Researcher: The target is GTPase KRas from Candidatus Heimdallarchaeota archaeon LC_3.

Target sequence: MEQGYKLALCGDGAVGKTSLRLKYMGLGFSSSYLMTLGADFSIQPISFVNPTGDTISAKFQIWDLAGQQTFANVRPMYYLGIHSAILVYDCTRRSTFENIFYWIEEIKQHATRHLLSIILLANKKDLRNEIIISSEEGKSRAKEISDDFDGKYKIHFFETSAKTGENVDQAFMKIAEDTHNRFLISK

Starting minibinder: MFRAFLFTSLSPELAHITIEYDGDLDDEDDIKDVIRLLLAEALDDDDVGDLELTLVRHKAPGLSAFEVDYEYDGEDESAVLYVWPAPAQ

Modelled complex:
Amino acid sequence: MEQGYKLALCGDGAVGKTSLRLKYMGLGFSSSYLMTLGADFSIQPISFVNPTGDTISAKFQIWDLAGQQTFANVRPMYYLGIHSAILVYDCTRRSTFENIFYWIEEIKQHATRHLLSIILLANKKDLRNEIIISSEEGKSRAKEISDDFDGKYKIHFFETSAKTGENVDQAFMKIAEDTHNRFLISK
Amino acid sequence: MFRAFLFTSLSPELAHITIEYDGDLDDEDDIKDVIRLLLAEALDDDDVGDLELTLVRHKAPGLSAFEVDYEYDGEDESAVLYVWPAPAQ
């Protein structure tokens, strides 16, 4: 029996969430009804190597959550049962970086019961001349998020490009590994 | 009439199956019946009709979610049922 997990993919519109997911998606399966309510999901096996050298495969239900205010009343339903969250900002748009705090607050209010792992992605790293949020600012934000949860979650930070594929595989494999390892500890 | 699917980490792909149930989404017994049908599939076990289900409902316009807690084979398990009204046609 292969262990399964639920993952929320969070971030403002046009930060590249869908493109990041497409790199690691199998065939998407979603309810057309939930799409009208701001959610789409797919189920995707992710393989990683554990600390003892064994290859582990787990099935992740990846929920891509729309950030528009019109979905704010229903979006908390989608956090139920999540084991992990990916928070994405666009390193060329400061507002998406600042809005990470609002996504975190929503997770804190609705999503902590089963939550094991959080990762922060600075996407669109390929737009080198348009980057306005430094790597150091991103790392500092990850520490702020960890402190906001009293150190309960180690927040991994990756700079990614859905266009070039930079660090996309590594980011998904890292959150899968961290989620599974923490799941085994919590049993 | 309502529609539902179940998320469980024991069978995450079951969420691809949307069931349409001839019942009332505000009737806890109808909700429990749907949960037991989907758990029987997820666990590959037809003898789940006696499971004690503890439910917490979360409600938003157009969607309800039920956190489901139960014990199976000595282990505490959880799942989430998403429920919405079926269209008139």

Modeller: All structures and binding outcomes here are computed predictions, not measurements.

Researcher: Binder Pro12 touches target Gly4, and its backbone hydrogen-bonds to Gln61. True or false: proline 12 to tyrosine would favor binding.

Modeller: False; predicted binding weakens. Tyrosine reaches target Ile43, Lys59, Phe60 and Gln61, but binder Glu13 loses its salt bridge to target Lys59. The bulky ring may displace the binder's first helix.

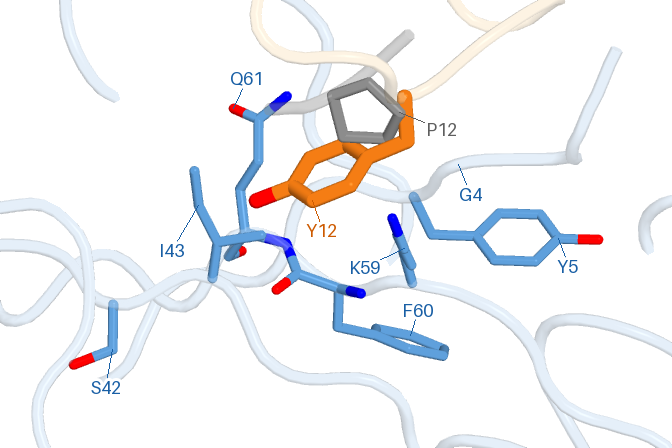
Proline 12 to tyrosine near target Ile43, Lys59 and Gln61, with the old side chain gray, the new orange and target residues blue. Only one of the repeated predictions is pictured each time, with dashes for its possible hydrogen bonds; the discussion ignores those that don't recur across predictions.

Researcher: Binder Leu10, in a loop, touches target Met1. Would leucine 10 to valine be a gain or a loss?

Modeller: Neither, by prediction, so the start remains the running best. Valine makes no lasting contact, suggesting that reaching Met1 matters little.

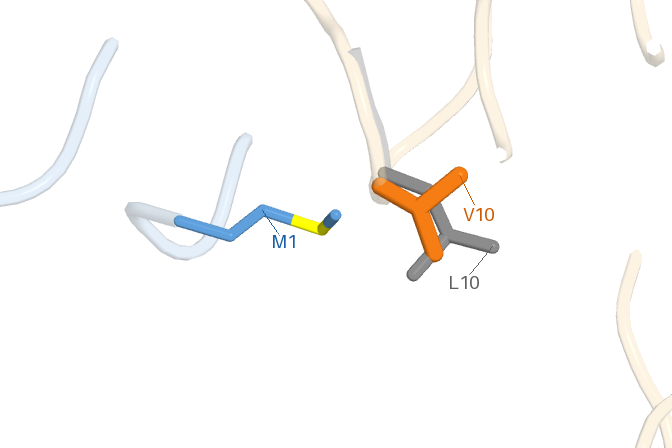
Leucine 10 to valine near target Met1.

Researcher: Binder Phe7, on the first strand, meets target Tyr5, Lys6, Gln61 and His83; binder Ser9 shares a backbone hydrogen bond with target Gly4. What is expected from phenylalanine 7 to serine with serine 9 to alanine?

Modeller: Predicted binding improves, and this mutant becomes the running best. Ser7 hydrogen-bonds to Gln61, Ala9 touches Gly4, and the first helix adds contacts with target Phe41 and Ile43. Removing the ring may let that helix settle, though neither mutation is isolated.

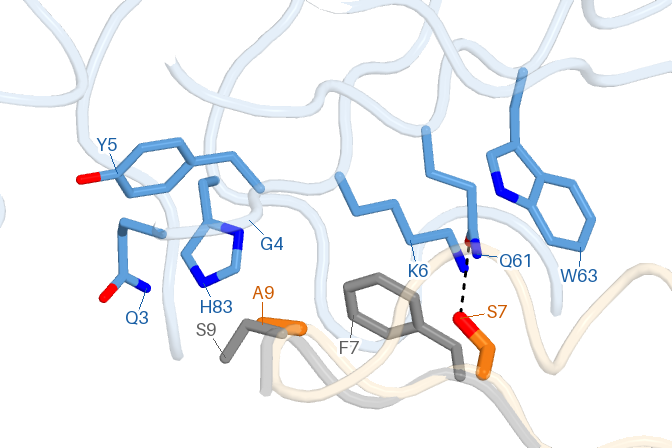
Phenylalanine 7 to serine and serine 9 to alanine near target Gly4 and Gln61.

Researcher: Binder Ala9 touches target Gly4, and binder Asp69 pairs with target Arg113. Is alanine 9 to lysine with aspartate 69 to glutamate favorable?

Modeller: No, the prediction is strongly unfavorable. Lys9 bonds to Gly4 through its backbone and reaches target His83, while Glu69 keeps the salt bridge. These contacts don't explain the loss.

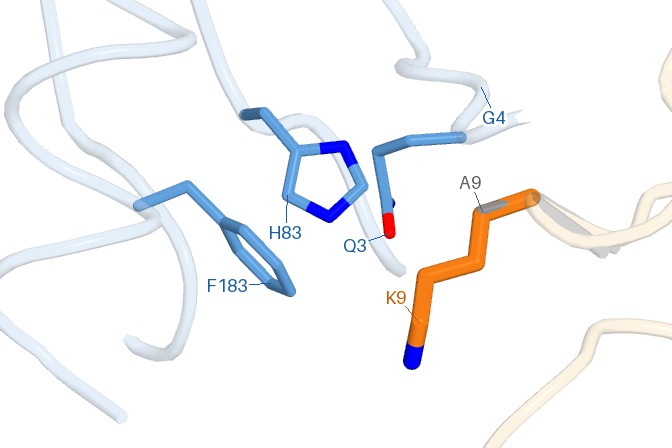
Alanine 9 to lysine near target Gly4 and His83.

Researcher: Binder Glu67, on the fourth strand, lies against target Leu80 and forms a salt bridge with Arg113. Will glutamate 67 to leucine worsen binding?

Modeller: Yes, predicted binding is far worse, with no reliable placement of the binder. Leucine cannot balance arginine's charge, which may be the cause.

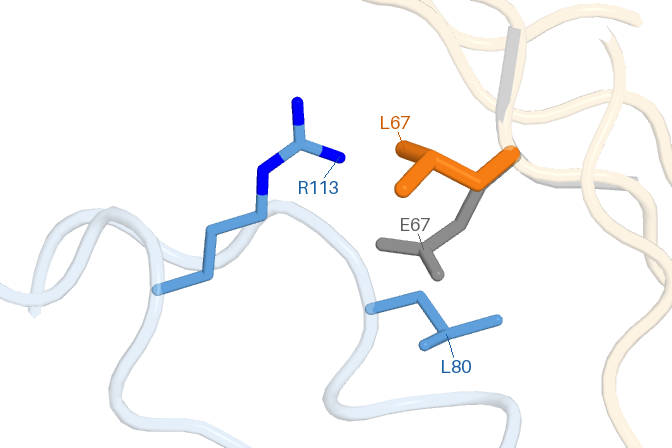
Glutamate 67 to leucine, overlaid on the earlier pose, near target Leu80 and Arg113.

Researcher: The binder's own Lys59, on the third strand, grazes target Met77. True or false: lysine 59 to phenylalanine would favor binding.

Modeller: False; modelled binding drops sharply. Phe59 contacts target Pro76 and Met77, and its backbone bonds to Asn73, but binder His58 leaves Met77. The ring may disturb the strand's existing fit.

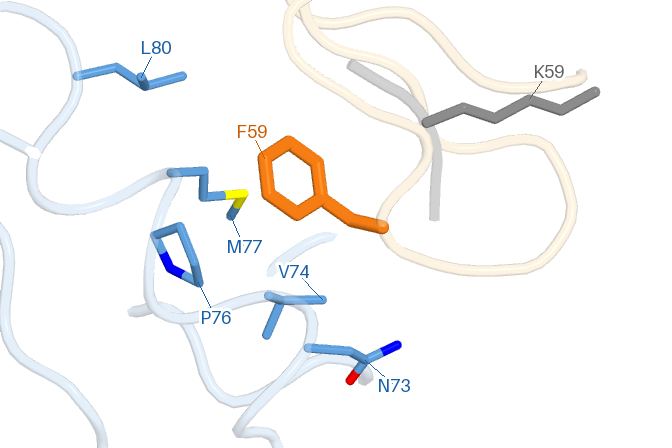
Lysine 59 to phenylalanine near target Pro76 and Met77, with the old binder overlaid on the new pose.

Researcher: Binder His16 contacts target Phe29, Phe41 and Ile43; binder Trp84 meets target Tyr33. Is histidine 16 to proline with tryptophan 84 to phenylalanine a gain or a loss?

Modeller: A predicted loss. Phe84 keeps Tyr33 and Pro16 keeps both phenylalanines, but the first helix loses its polar links to target Lys59 and Gln61. Proline may distort the helix, though either mutation could contribute.

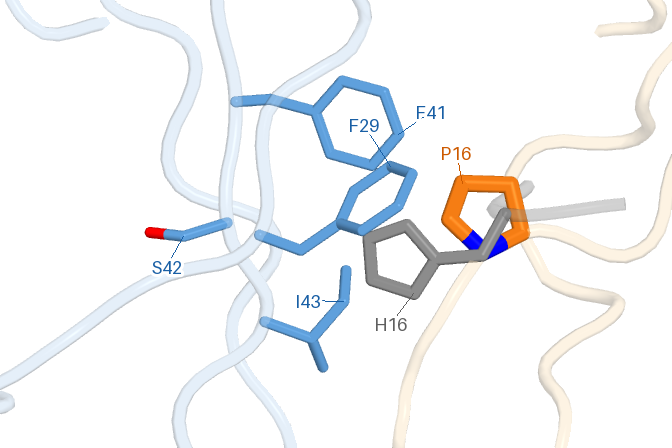
Histidine 16 to proline near target Phe29, Phe41 and Ile43.

Researcher: Binder Ser78, on the fifth strand, just reaches target His114. What should serine 78 to glutamine do?

Modeller: It is expected to impair binding. Glutamine rests more fully against His114, so the contacts offer no clear reason.

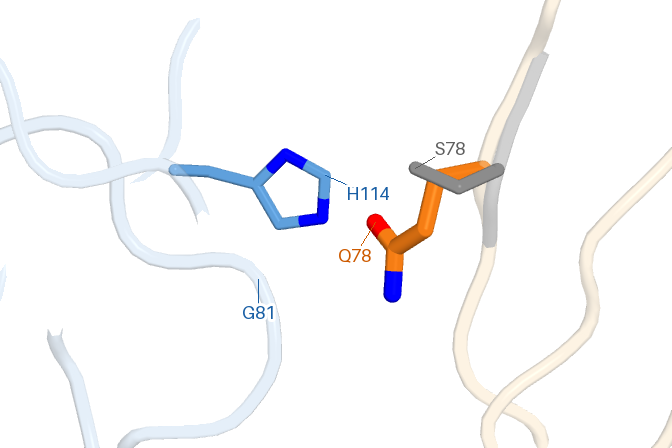
Serine 78 to glutamine near target Gly81 and His114.

Researcher: Binder Ala60 touches target Val74 and Met77. Binder Tyr82 lies against target Trp63 and Met77, hydrogen-bonding to Lys6 and the Met77 backbone. Is alanine 60 to methionine with tyrosine 82 to isoleucine favorable?

Modeller: No, it is predicted to be very unfavorable, and the binder's position becomes uncertain. Losing tyrosine's hydroxyl or crowding position 60 could be responsible.

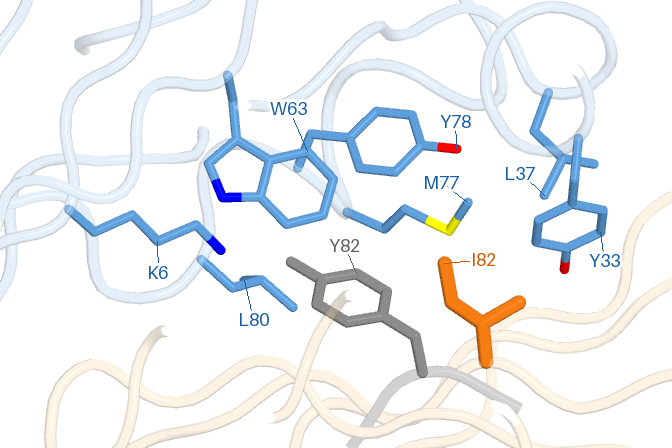
Tyrosine 82 to isoleucine near target Lys6, Trp63 and Met77.

Researcher: Binder His16 still meets target Phe29, Phe41 and Ile43. Will the histidine 16 to threonine mutant bind worse?

Modeller: No, it is predicted to bind better and becomes the running best. Threonine touches only Ile43, but binder Pro12 gains target Gly4 and Lys59, and binder Glu13 gains Ile43. The smaller residue probably lets the helix sit closer.

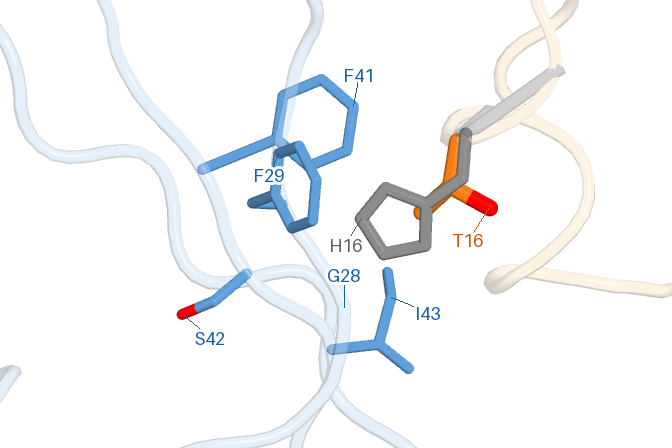
Histidine 16 to threonine near target Phe29, Phe41 and Ile43.

Researcher: Binder Phe5 sits among target Leu34, Phe41 and Trp63; binder Ala42 grazes target Met1. True or false: phenylalanine 5 to tyrosine with alanine 42 to methionine would favor binding.

Modeller: False; computed binding is much weaker. Met42 finds no stable partner. Tyr5 leaves Leu34 and hydrogen-bonds to target Gln61, which loses its bond to binder Pro12. The hydroxyl may compete for Gln61, although its effect isn't isolated.

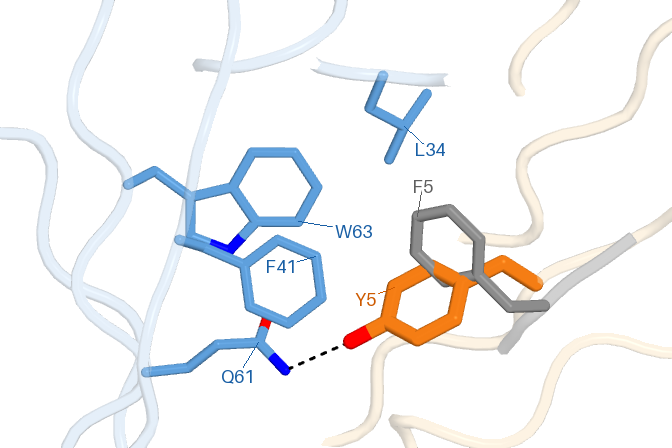
Phenylalanine 5 to tyrosine near target Leu34, Phe41, Gln61 and Trp63.

Researcher: Binder Ala15 touches target Phe41, and binder Ala60 touches target Val74 and Met77. Is alanine 15 to proline with alanine 60 to arginine a gain or a loss?

Modeller: A large predicted loss. Pro15 retains Phe41 and Arg60 adds hydrogen bonds to target Asn73, but binder His58 and Tyr82 lose their packing against Met77. Arginine's bulk or proline's strain on the helix could explain it.

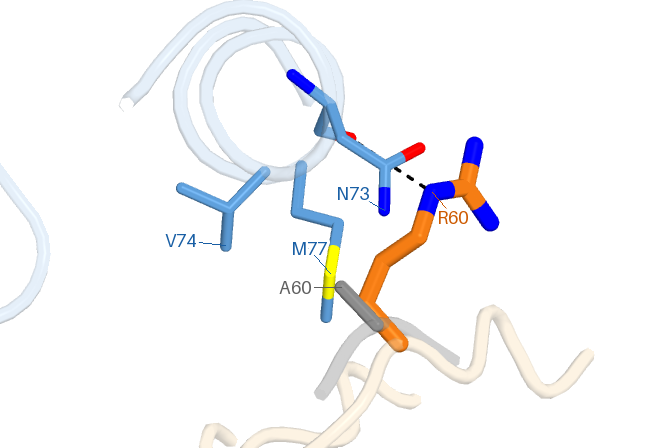
Alanine 60 to arginine near target Asn73, Val74 and Met77.

Researcher: Binder Ala9 now bonds to the target's Gly4 backbone, while binder Glu67 holds target Leu80 and Arg113. What is expected from alanine 9 to tyrosine with glutamate 67 to tyrosine?

Modeller: Weaker predicted binding. Tyr9 meets target His83; Tyr67 lies against Arg113 and hydrogen-bonds to target His114. These apparently don't replace the lost backbone bond and salt bridge.

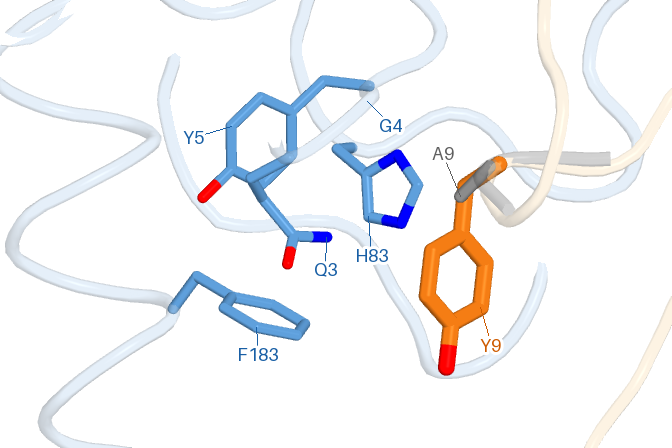
Alanine 9 to tyrosine near target Gly4 and His83.

Researcher: Binder Thr16 touches target Ile43, and binder Glu67 pairs with target Arg113. Is threonine 16 to alanine with glutamate 67 to methionine favorable?

Modeller: No, predicted binding falls steeply, leaving no trustworthy arrangement. This resembles the Leu67 mutant and again suggests that the charge matters, though Ala16 may contribute.

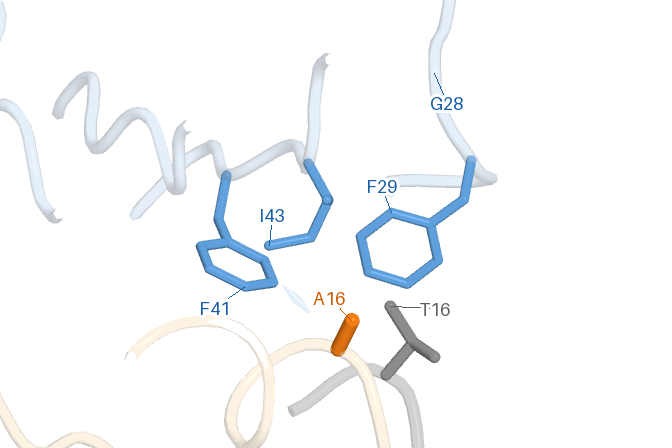
Threonine 16 to alanine near target Phe41 and Ile43.

Researcher: Binder Leu63, on the fourth strand, nestles among target Leu34, Leu37, Val74, Met77 and Tyr78. Will leucine 63 to aspartate worsen binding?

Modeller: Yes, greatly, according to the prediction. Aspartate only skims target Tyr33, Leu37 and Met77. A short, charged side chain likely leaves this hydrophobic pocket unfilled and is costly to take out of water.

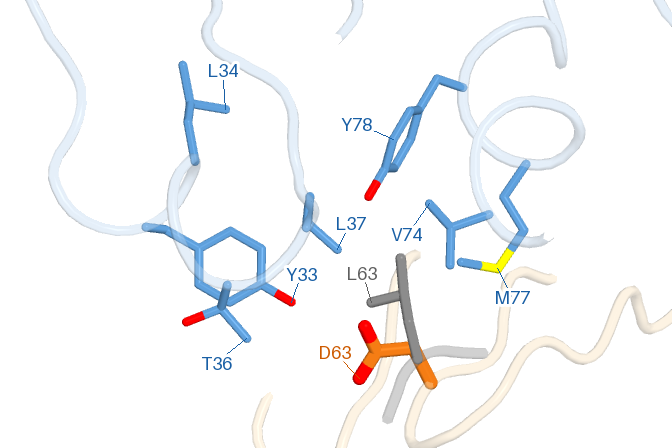
Leucine 63 to aspartate near target Leu34, Leu37, Val74, Met77 and Tyr78.

Researcher: Binder Thr8 grazes target Gln61; binder Glu13 touches target Ile43 and pairs with Lys59. True or false: threonine 8 to valine with glutamate 13 to lysine would favor binding.

Modeller: False; modelled binding is far poorer. Val8 still grazes Gln61, but Lys13 has no lasting contact, and binder Pro12 and Ala15 lose contacts too. Repulsion from target Lys59 is plausible, though valine's share is unknown.

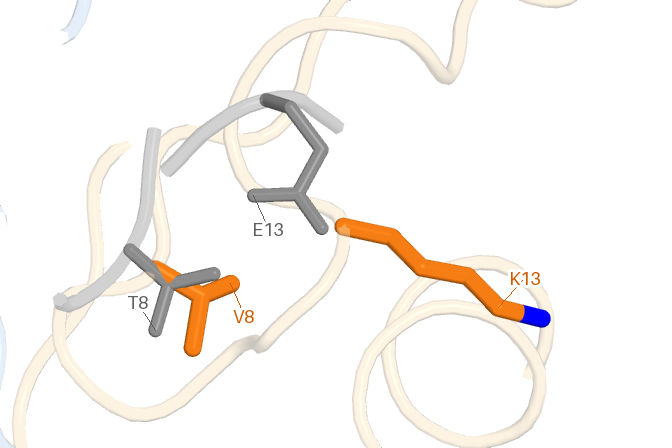
Glutamate 13 to lysine and threonine 8 to valine, with the old binder overlaid on the new pose.

Researcher: Binder Ser7 hydrogen-bonds to target Gln61, and binder Glu13 has that same salt bridge. Is serine 7 to proline with glutamate 13 to aspartate a gain or a loss?

Modeller: A large predicted loss. Pro7 touches target Phe41 and Gln61, Asp13 holds nothing steadily, and backbone bonds to target Gly4 and Gln61 disappear. Aspartate may be too short, or proline may reshape the adjoining loop.

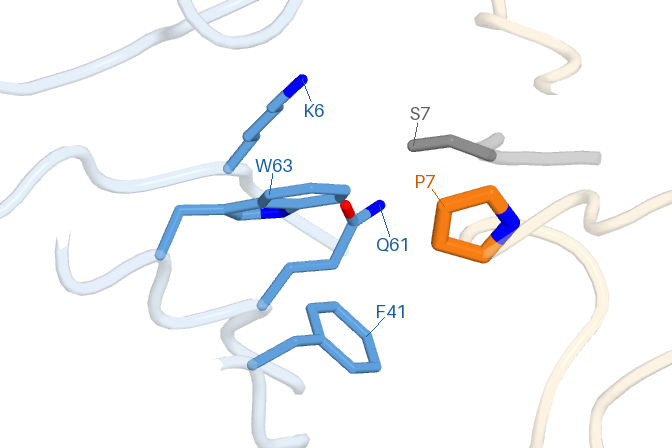
Serine 7 to proline near target Phe41 and Gln61.

Researcher: Binder Ala9 bonds to target Gly4, and binder Ala15 rests against target Phe41. What should alanine 9 to proline with alanine 15 to leucine do?

Modeller: Binding is expected to be severely impaired. Pro9 keeps the backbone bond and adds target His83, while Leu15 loses Phe41. Leucine may be too large there, but the mutations can't be separated.

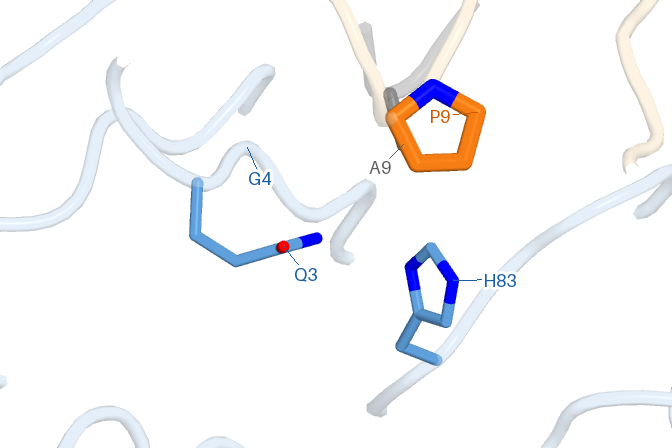
Alanine 9 to proline near target Gly4 and His83.

Researcher: Which design comes out best?

Modeller: The best predicted binder carries phenylalanine 7 to serine, serine 9 to alanine and histidine 16 to threonine: MFRAFLSTALSPELATITIEYDGDLDDEDDIKDVIRLLLAEALDDDDVGDLELTLVRHKAPGLSAFEVDYEYDGEDESAVLYVWPAPAQ

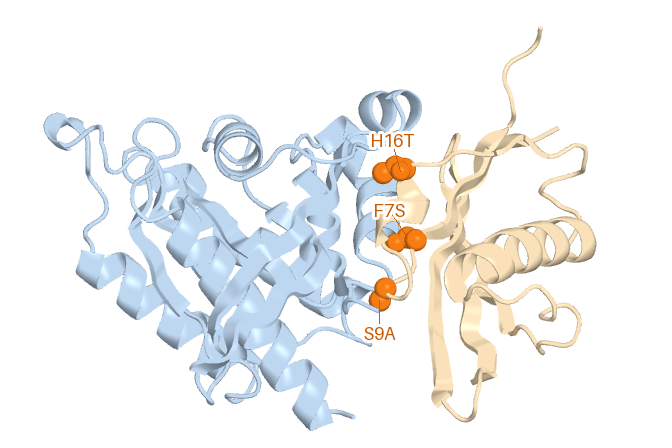
The final complex, with target pale blue, binder pale orange and changed side chains as orange spheres.

Researcher: What does this target want from a binder?

Modeller: The predictions favor a hydrophobic center: binder Leu63 in the pocket around target Leu37 and Met77, and binder Phe5 and Tyr82 against target Trp63. At the edges they favor acidic partners, with binder Glu67 and Asp69 at target Arg113 and binder Glu13 at target Lys59.

Elsewhere they favor compact binder residues: Ser7, Ala9 and Pro12 hydrogen-bonding to target Gln61 or Gly4, Ala15 and Thr16 against target Phe41 and Ile43, and Ala60 beside target Met77.

They disfavor aspartate at binder position 63, losing the charge at 67, aromatic rings at 12 or 59, and glutamine at 78. Less certainly, since those mutations come in pairs, they disfavor replacing Glu13 or enlarging Ala9, Ala15 or Ala60.